# Fitting a nanobody to the editing domain of threonyl-tRNA synthetase

The surface covered by this nanobody was formed by two helices of a bacterial protein containing a threonyl-tRNA synthetase editing domain. Both helices mixed charged side chains with small hydrophobic ones. All the structures and binding effects described here were computed, and none was measured.

Target sequence: MKLLMFYAHDFWYRTHERVLETVPDVPSEETHREIAVIFYHAEETDRDREDKVAVKWVKNAKWLARKFGTQRILLHSFNHLASTKAPADVARRLAAVVRDRLERTGFTVSETPFGYQNEWKIHVSGDSLAKVFKEI

Starting nanobody: QVQLQESGGGLVQAGGSLRLSCAVSGITVSRNGMYWYRQAPGKQRELVAIILTRGQILYADSAKGRFTISRDNTKNTVYLQMDNLKPEDTAVYYCNAFVGDRNYWGQGTQVTVSS

The two are predicted to dock like this:
């Protein structure tokens, strides 16, 4: 799995187009402030190591959020970080597990709608640790 | 201390059924995500089924339509009902919880499906 992580002063998104017909047709638009924004790309090999991926994802998400003093985390599916892609249900399952674990430990978790092309704008902090790439 | 104890494994013919149980102490199954994994000889441990804290249920593709995860909050026990068993389901089955940023595993229960 690849994670591209940001600490953002502002993150806005709007659903542009539903690209996965198995998901609900529920357009949305949201603004999130002072938030750890995590772009994730589940890879084909992640289907064989989901328990390890979930542990590492939670650890990195908490590290970034704590570094910048926020309890807010946003998860964004972003299949542009690697040459392979996990099946959609594997990626959704991993995100659901990670969300559950983060929420149980006092974080507020948001997600952009899975299966949509989303329009987004991000104001990343200038701090050097506000933009981190992880291979997990 | 968190402890997980699996039971209900055994030898079964293909097409048969088994119900696995996981007795849990030290945490409540109603307030924690609970997981079933399995490991066949020479293979990596793989996910089978999940019941999340809020009751959302998720399955691996190999389990969909054949296996059912459930919990009994009064007995503090998690179950895996396995129907239409196949030789490929032969593995050690593990109960798992993730609490306080740590994984807790049971010792496992052997399931053997004969053709």
């Amino acid at each position: 799995m690849k994670l591209l992580m940001f600490y953002a002063h502002d993150f806005w998104y709007r659903t542009h187009e539903r690209v996965l017909e198995t998901v609900p047709d529920v357009p949305s638009e949201e603004t999130h402030r002072e938030i750890a924004v995590i772009f994730y790309h589940a890879e084909e090999t992640d289907r064989d190591r989901e328990d390890k991926v979930a542990v590492k994802w939670v650890k990195n998400a908490k590290w970034l959020a704590r570094k910048f003093g926020t309890q807010r985390i946003l998860l964004h599916s972003f299949n542009h970080l690697a040459s392979t892609k996990a099946p959609a249900d594997v990626a959704r399952r991993l995100a659901a597990v990670v969300r559950d674990r983060l929420e149980r430990t006092g974080f507020t978790v948001s997600e952009t709608p899975f299966g949509y092309q989303n329009e987004w704008k991000i104001h990343v902090s200038g701090d050097s640790l506000a933009k981190v790439f992880k291979e997990i | 201390q968190v402890q997980l104890q699996e039971s209900g494994g055994g030898l079964v013919q293909a097409g048969g059924s088994l119900r696995l149980s996981c007795a849990v102490s030290g945490i409540t199954v109603s307030r924690n995500g609970m997981y079933w994994y399995r490991q066949a000889p020479g293979k990596q441990r793989e996910l089978v089924a999940i019941i999340l804290t809020r009751g959302q249920i998720l399955y691996a593709d190999s389990a969909k339509g054949r296996f059912t995860i459930s919990r009994d909050n009064t007995k503090n026990t998690v179950y895996l009902q396995m129907d239409n068993l196949k030789p490929e389901d032969t593995a050690v089955y593990y109960c798992n919880a993730f609490v306080g940023d740590r994984n807790y595993w049971g010792q496992g229960t052997q399931v053997t499906v004969s053709s």

Residues are numbered sequentially along each chain, without an antibody numbering scheme. Each round mutated the nanobody and compared it with the baseline, the best design up to that point.

At the start, the nanobody's CDR1 and CDR2 loops lay along the target helix running through Arg93, Val97, Asp100 and Arg104. CDR3 reached across to Val55 and Lys62 on the other target helix.

## The loops around the target's Asp100 and Arg101

Round 1 changed glycine 33 to tyrosine and gave a large predicted loss. This CDR1 glycine had only grazed the target's Asp100, and the variant could not be placed reliably on the target. There was probably no room for a ring so close to the helix.

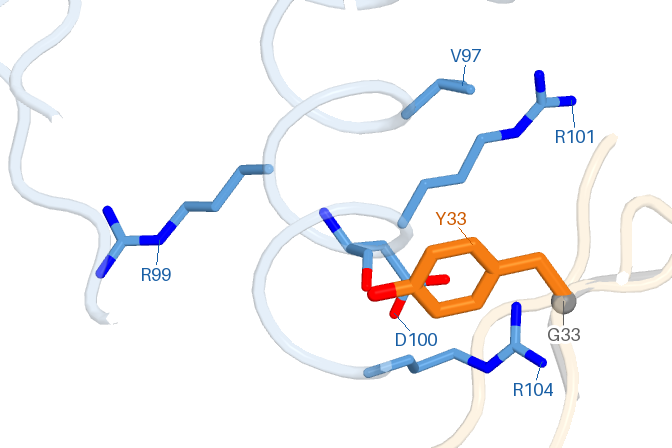
Glycine 33 to tyrosine, overlaid on the baseline pose near the target's Asp100 and Arg101, with the old residue gray, the new one orange and target residues blue. Here and below, any dashes link polar atoms that lie close in one sampled model; the text counts only contacts that most of the models share.

In round 2, mutating phenylalanine 98 to tyrosine increased predicted affinity. Either ring, projecting from CDR3, rested against the target's Val55 and Arg101, although a backbone hydrogen bond to its Arg104 disappeared. A hydroxyl may suit this partly polar site, but no new contact explained the gain. Tyr98 entered the baseline.

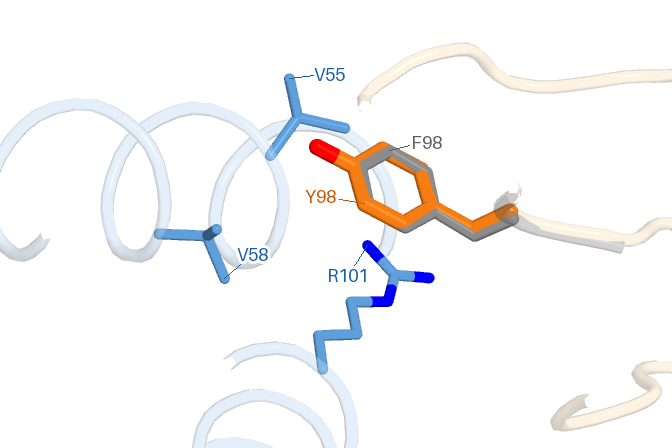
Phenylalanine 98 to tyrosine, with the target's Val55, Val58 and Arg101.

Round 3 combined tyrosine 35 to leucine, threonine 53 to asparagine and leucine 58 to glycine, and ranked far lower. Tyr35 had covered the target's Val97 and hydrogen-bonded to its Arg101. In CDR2, Thr53 had hydrogen-bonded to the target's Asp100, while Leu58 lay against its Arg93. No dependable binding mode emerged, and the loss could not be assigned to one mutation.

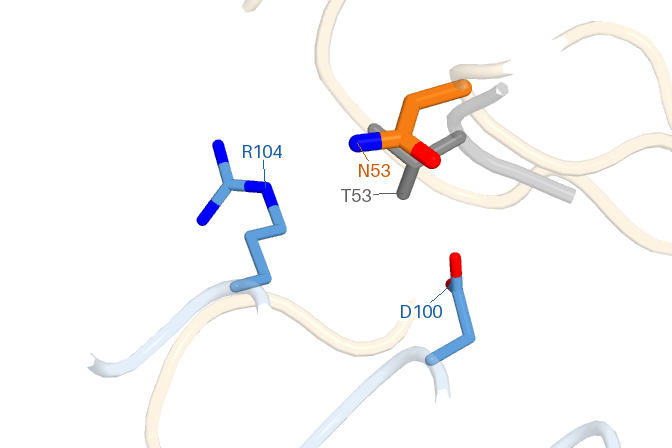
Threonine 53 to asparagine, overlaid on the baseline pose beside the target's Asp100 and Arg104.

## The edge near the target's Glu103 and Arg104

Predicted binding was essentially unchanged in round 4 by arginine 31 to glycine. This CDR1 position hydrogen-bonded to the target's Arg104 through its backbone, which glycine could do as well. The baseline stayed in place.

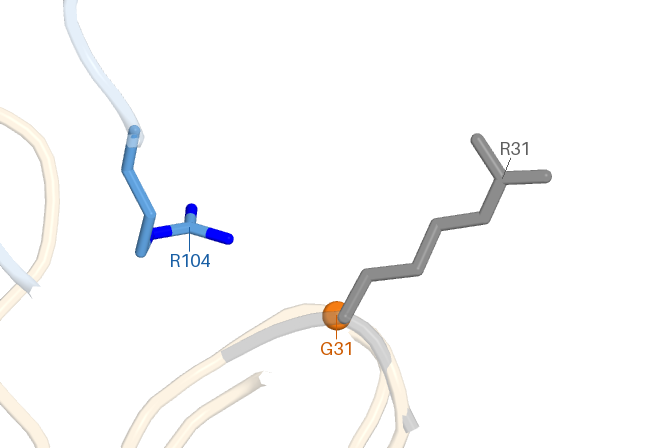
Arginine 31 to glycine, next to the target's Arg104.

Round 5 joined arginine 31 to glycine with glutamine 56 to glutamate and glycine 100 to aspartate, and predicted binding improved. Gly31 kept the backbone bond, position 56 still only brushed the target's Ala96, and position 100 in CDR3 made no lasting contact. Elsewhere, the nanobody's Arg54 gained a salt bridge to the target's Glu103. Added negative charge may have suited the arginine-rich helix, though neither acidic mutation was tested alone. All three were carried forward.

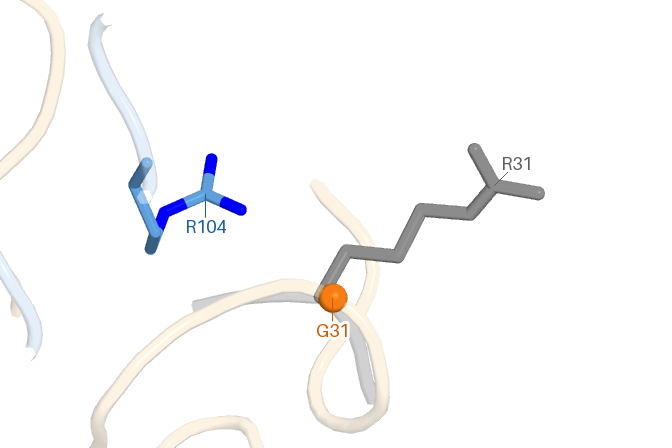
Arginine 31 to glycine, one of this round's mutations, with the target's Arg104.

## The nanobody's face along the long helix

The round 6 variant, with tyrosine 35 to phenylalanine, leucine 58 to proline and tyrosine 59 to phenylalanine, was predicted to bind far worse. Its position on the target was uncertain. Phe35 lacked the hydroxyl for bonding to the target's Arg101, and proline may have distorted the strand where Leu58 and the backbone of Tyr59 had met the target's Arg93.

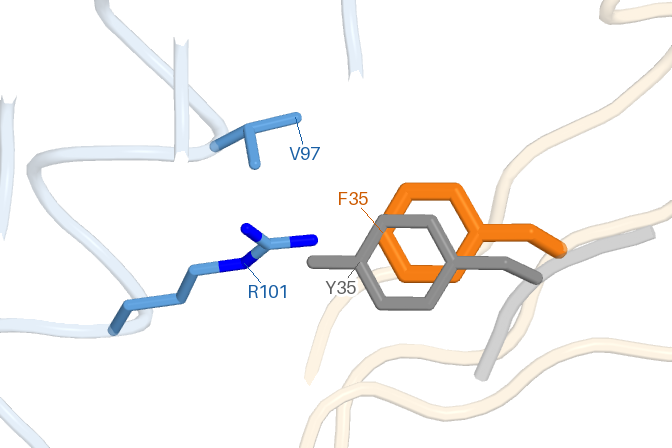
Tyrosine 35 to phenylalanine, with the target's Val97 and Arg101.

Round 7 mutated arginine 54 to serine, and predicted affinity decreased. The arginine had bridged to the target's Glu103 despite lying near its positively charged Arg99. Serine made no stable contact, and the nanobody's Leu52, Thr53 and Tyr98 each lost some packing. The salt bridge apparently outweighed the nearby repulsion.

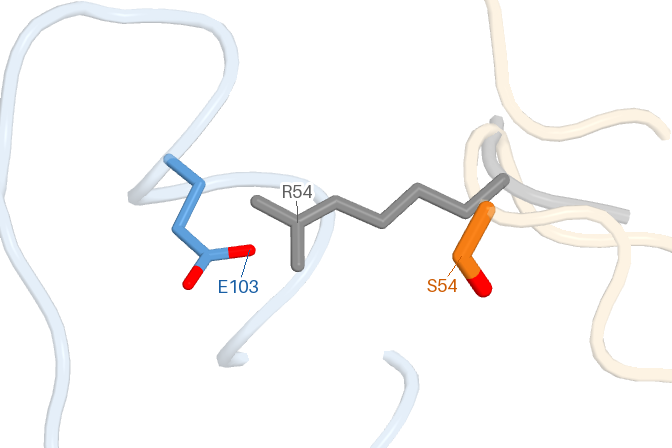
Arginine 54 to serine, with the target's Glu103.

Threonine 53 to aspartate, in round 8, also ranked lower. Aspartate gained a salt bridge to the target's Arg104, but gave up threonine's hydrogen bonds to the target's Asp100 and sat near its Glu103. Other contacts rearranged, with the nanobody's Tyr35 switching its hydrogen bond from the target's Arg101 to Asp100. A neutral hydroxyl seemed better suited to these acidic neighbors.

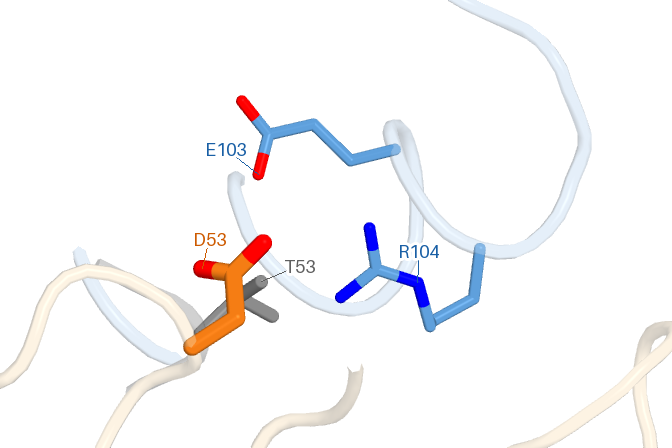
Threonine 53 to aspartate, with the old binder overlaid on the new pose near the target's Glu103 and Arg104.

## CDR3 and its neighbors

Round 9 changed arginine 102 to aspartate and left predicted affinity about level. Neither side chain held a contact with the target, so this CDR3 charge reversal was probably too remote to matter. It was not retained.

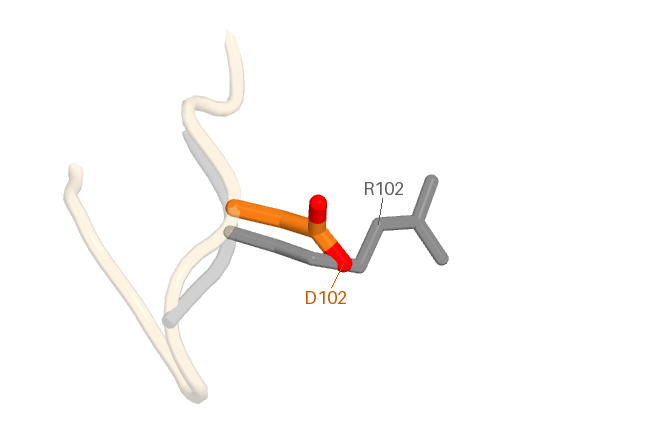
Arginine 102 to aspartate, with no target residue close enough to be drawn.

In round 10, glycine 33 to serine, tyrosine 35 to isoleucine and tyrosine 98 to asparagine together produced no clear predicted change. Ser33 and Ile35 touched the helix only lightly. Asn98 kept contact with the target's Arg101 and made a backbone hydrogen bond to its Arg104, but left its Val55. New framework contacts, from Gln44 to the target's Asp48 and Trp105 to its Asp51, may have compensated. The baseline was kept, although neither tyrosine was indispensable in this combination.

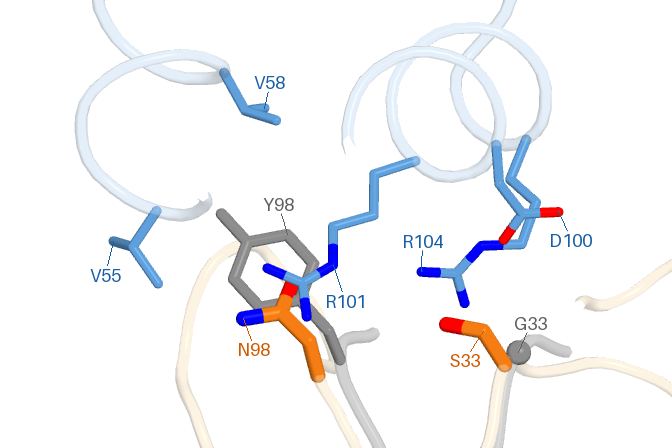
Tyrosine 98 to asparagine and glycine 33 to serine, with the target's Val55, Asp100, Arg101 and Arg104.

## Contacts near the target's Arg93 and Asp51

Round 11 mutated leucine 58 to phenylalanine for a predicted gain. Leucine had lain against the target's Arg93, whereas the ring reached its Ala96 as well. A flat aromatic face can cover both an arginine side chain and a neighboring methyl group, which plausibly explained the result. The nanobody's Arg54 also settled against the target's Arg99, while Tyr37 lost contact with the target's Asp51. Phe58 joined the baseline.

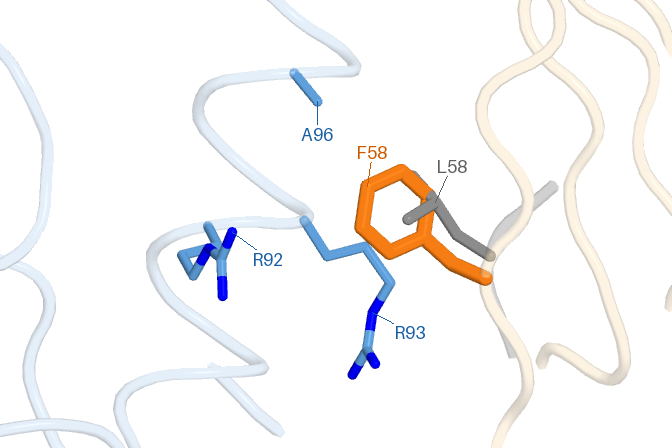
Leucine 58 to phenylalanine, with the target's Arg92, Arg93 and Ala96.

Predicted binding was sharply reduced in round 12 by phenylalanine 58 to leucine, tyrosine 98 to phenylalanine and asparagine 103 to serine. The first two reversed earlier gains, and Ser103 in CDR3 lost asparagine's hydrogen bond to the target's Asp51. Contact with the target's Ala96 shrank, and its Arg99 lost both the packing of Arg54 and a salt bridge from Glu56. A new bridge from the nanobody's Arg45 to the target's Asp51 evidently did not compensate.

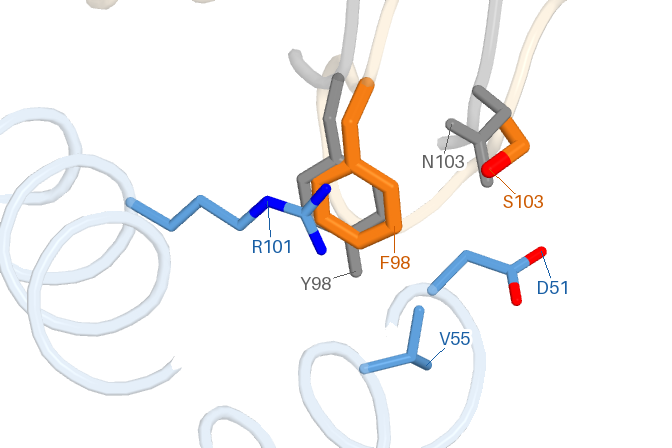
Tyrosine 98 to phenylalanine and asparagine 103 to serine, with the target's Asp51, Val55 and Arg101.

## CDR1 and CDR2 over the target's Asp100

Round 13 tried threonine 53 to aspartate on the newer baseline, giving a large predicted loss. The salt bridge to the target's Arg104 formed again, but the carboxylate now lay near both its Asp100 and Glu103. Threonine's hydrogen bonds vanished, as did the bond from Tyr35 to the target's Arg101 and some packing by Leu52 and Tyr98. Charge repulsion was again a likely cause.

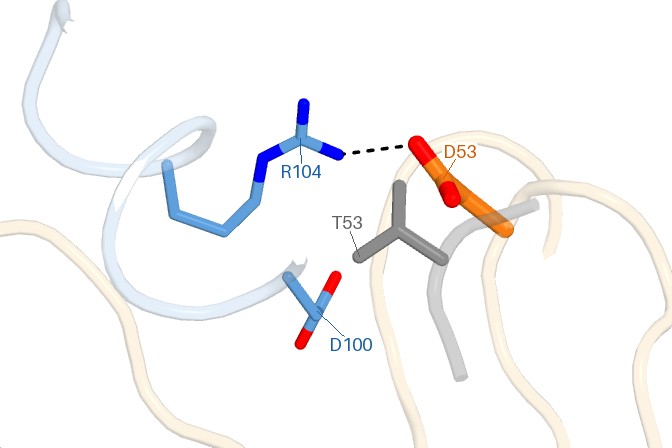
Threonine 53 to aspartate, with the target's Asp100 and Arg104.

With asparagine 32 to tyrosine, round 14 ranked about level with the baseline. Tyrosine preserved the hydrogen bond to the target's Arg104 and added packing against it. The extra contact brought no evident benefit, and Asn32 remained.

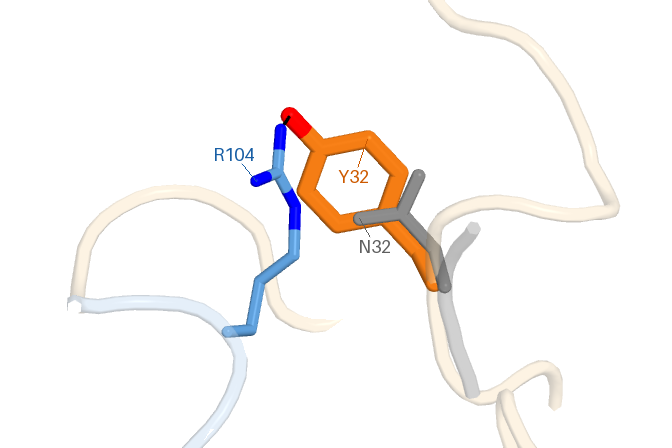
Asparagine 32 to tyrosine, beside the target's Arg104.

Round 15 combined tyrosine 35 to leucine, leucine 52 to lysine and phenylalanine 58 to methionine, and predicted affinity decreased steeply. The complex could not be modelled with confidence. Leu52 had nestled against the target's Ala96, Val97 and Asp100, so lysine may have brought a charge onto a largely nonpolar spot just as both flanking rings were removed.

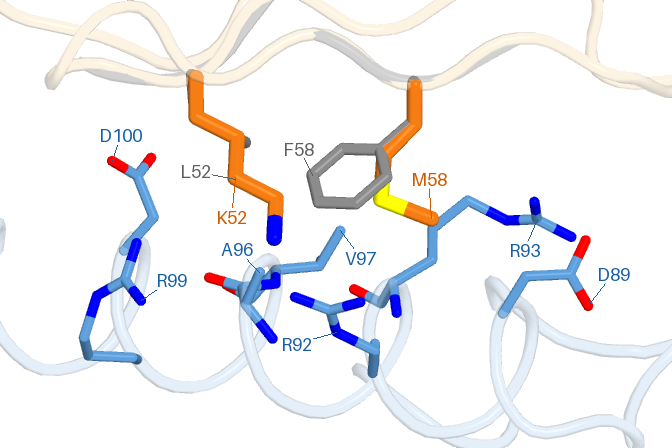
Leucine 52 to lysine and phenylalanine 58 to methionine, overlaid on the baseline pose near the target's Arg93, Ala96, Val97 and Asp100.

In round 16, glycine 33 to lysine, tyrosine 35 to valine and leucine 52 to aspartate ranked far lower, again without a trustworthy pose. Gly33 had made a backbone hydrogen bond to the target's Asp100. Crowding there, loss of the Tyr35 contacts and an acid beside the target's Asp100 could each have contributed.

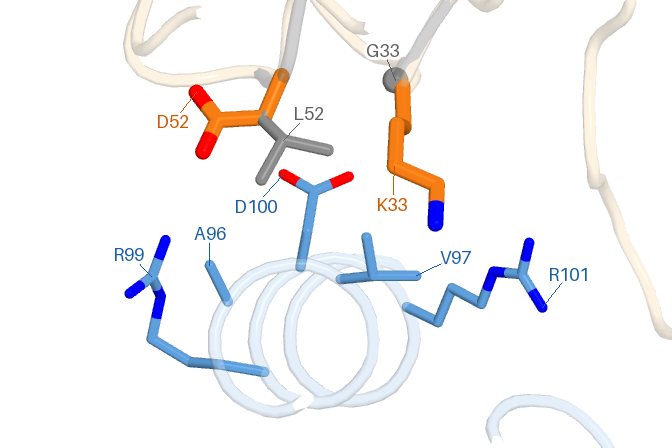
Glycine 33 to lysine and leucine 52 to aspartate, overlaid on the baseline pose near the target's Ala96, Val97 and Asp100.

Round 17 changed glycine 33 to arginine, and the variant was predicted to bind far worse. No reliable placement was found, although arginine's charge complemented the target's Asp100. Since serine had been tolerated in combination and tyrosine alone had not, size appeared to be the constraint.

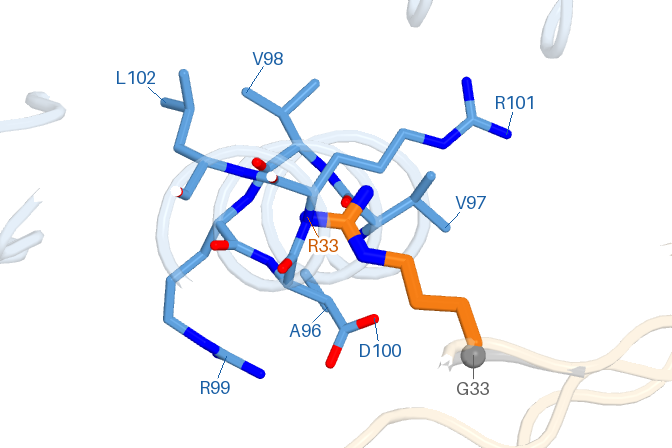
Glycine 33 to arginine, overlaid on the baseline pose near the target's Val97, Asp100 and Arg101.

## What the target asks of a binder

The best design came from round 11 and differed from the start by Gly31, Glu56, Phe58, Tyr98 and Asp100. It ranked far higher than the starting nanobody, and its interface was predicted with confidence.

Final nanobody: QVQLQESGGGLVQAGGSLRLSCAVSGITVSGNGMYWYRQAPGKQRELVAIILTRGEIFYADSAKGRFTISRDNTKNTVYLQMDNLKPEDTAVYYCNAYVDDRNYWGQGTQVTVSS

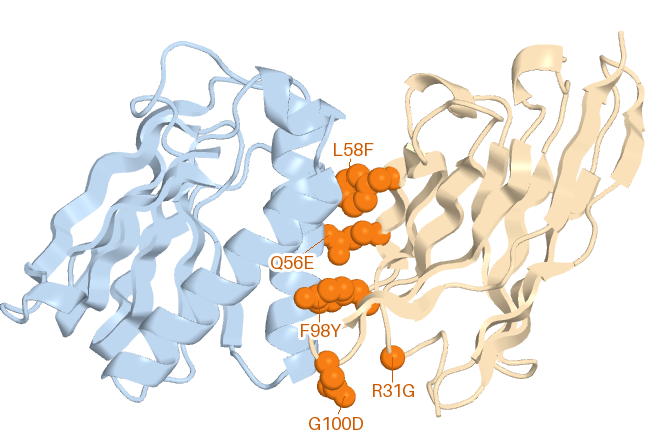
The whole final complex, with the target pale blue, the nanobody pale orange and the side chains that differ from the start as orange spheres.

The predictions favor a binder that covers the helix's nonpolar surface: phenylalanine at 58 over the target's Arg93 and Ala96, and tyrosine at 98 against its Val55 and Arg101. Leu52 and Tyr35 covered the target's Val97 between them, though they were only ever mutated in combinations.

Around this core, the predictions favor a very small residue at 33 and neutral threonine at 53, both meeting the target's Asp100, with arginine at 54 for its Glu103. Glu56 and Asn103 paired with the target's Arg99 and Asp51, respectively, but their separate worth was untested. Positions 31, 32 and 102 tolerated the substitutions tried. The changes to avoid are bulk at 33, an acid at 53, removal of the arginine at 54 and, less certainly, a charge at 52.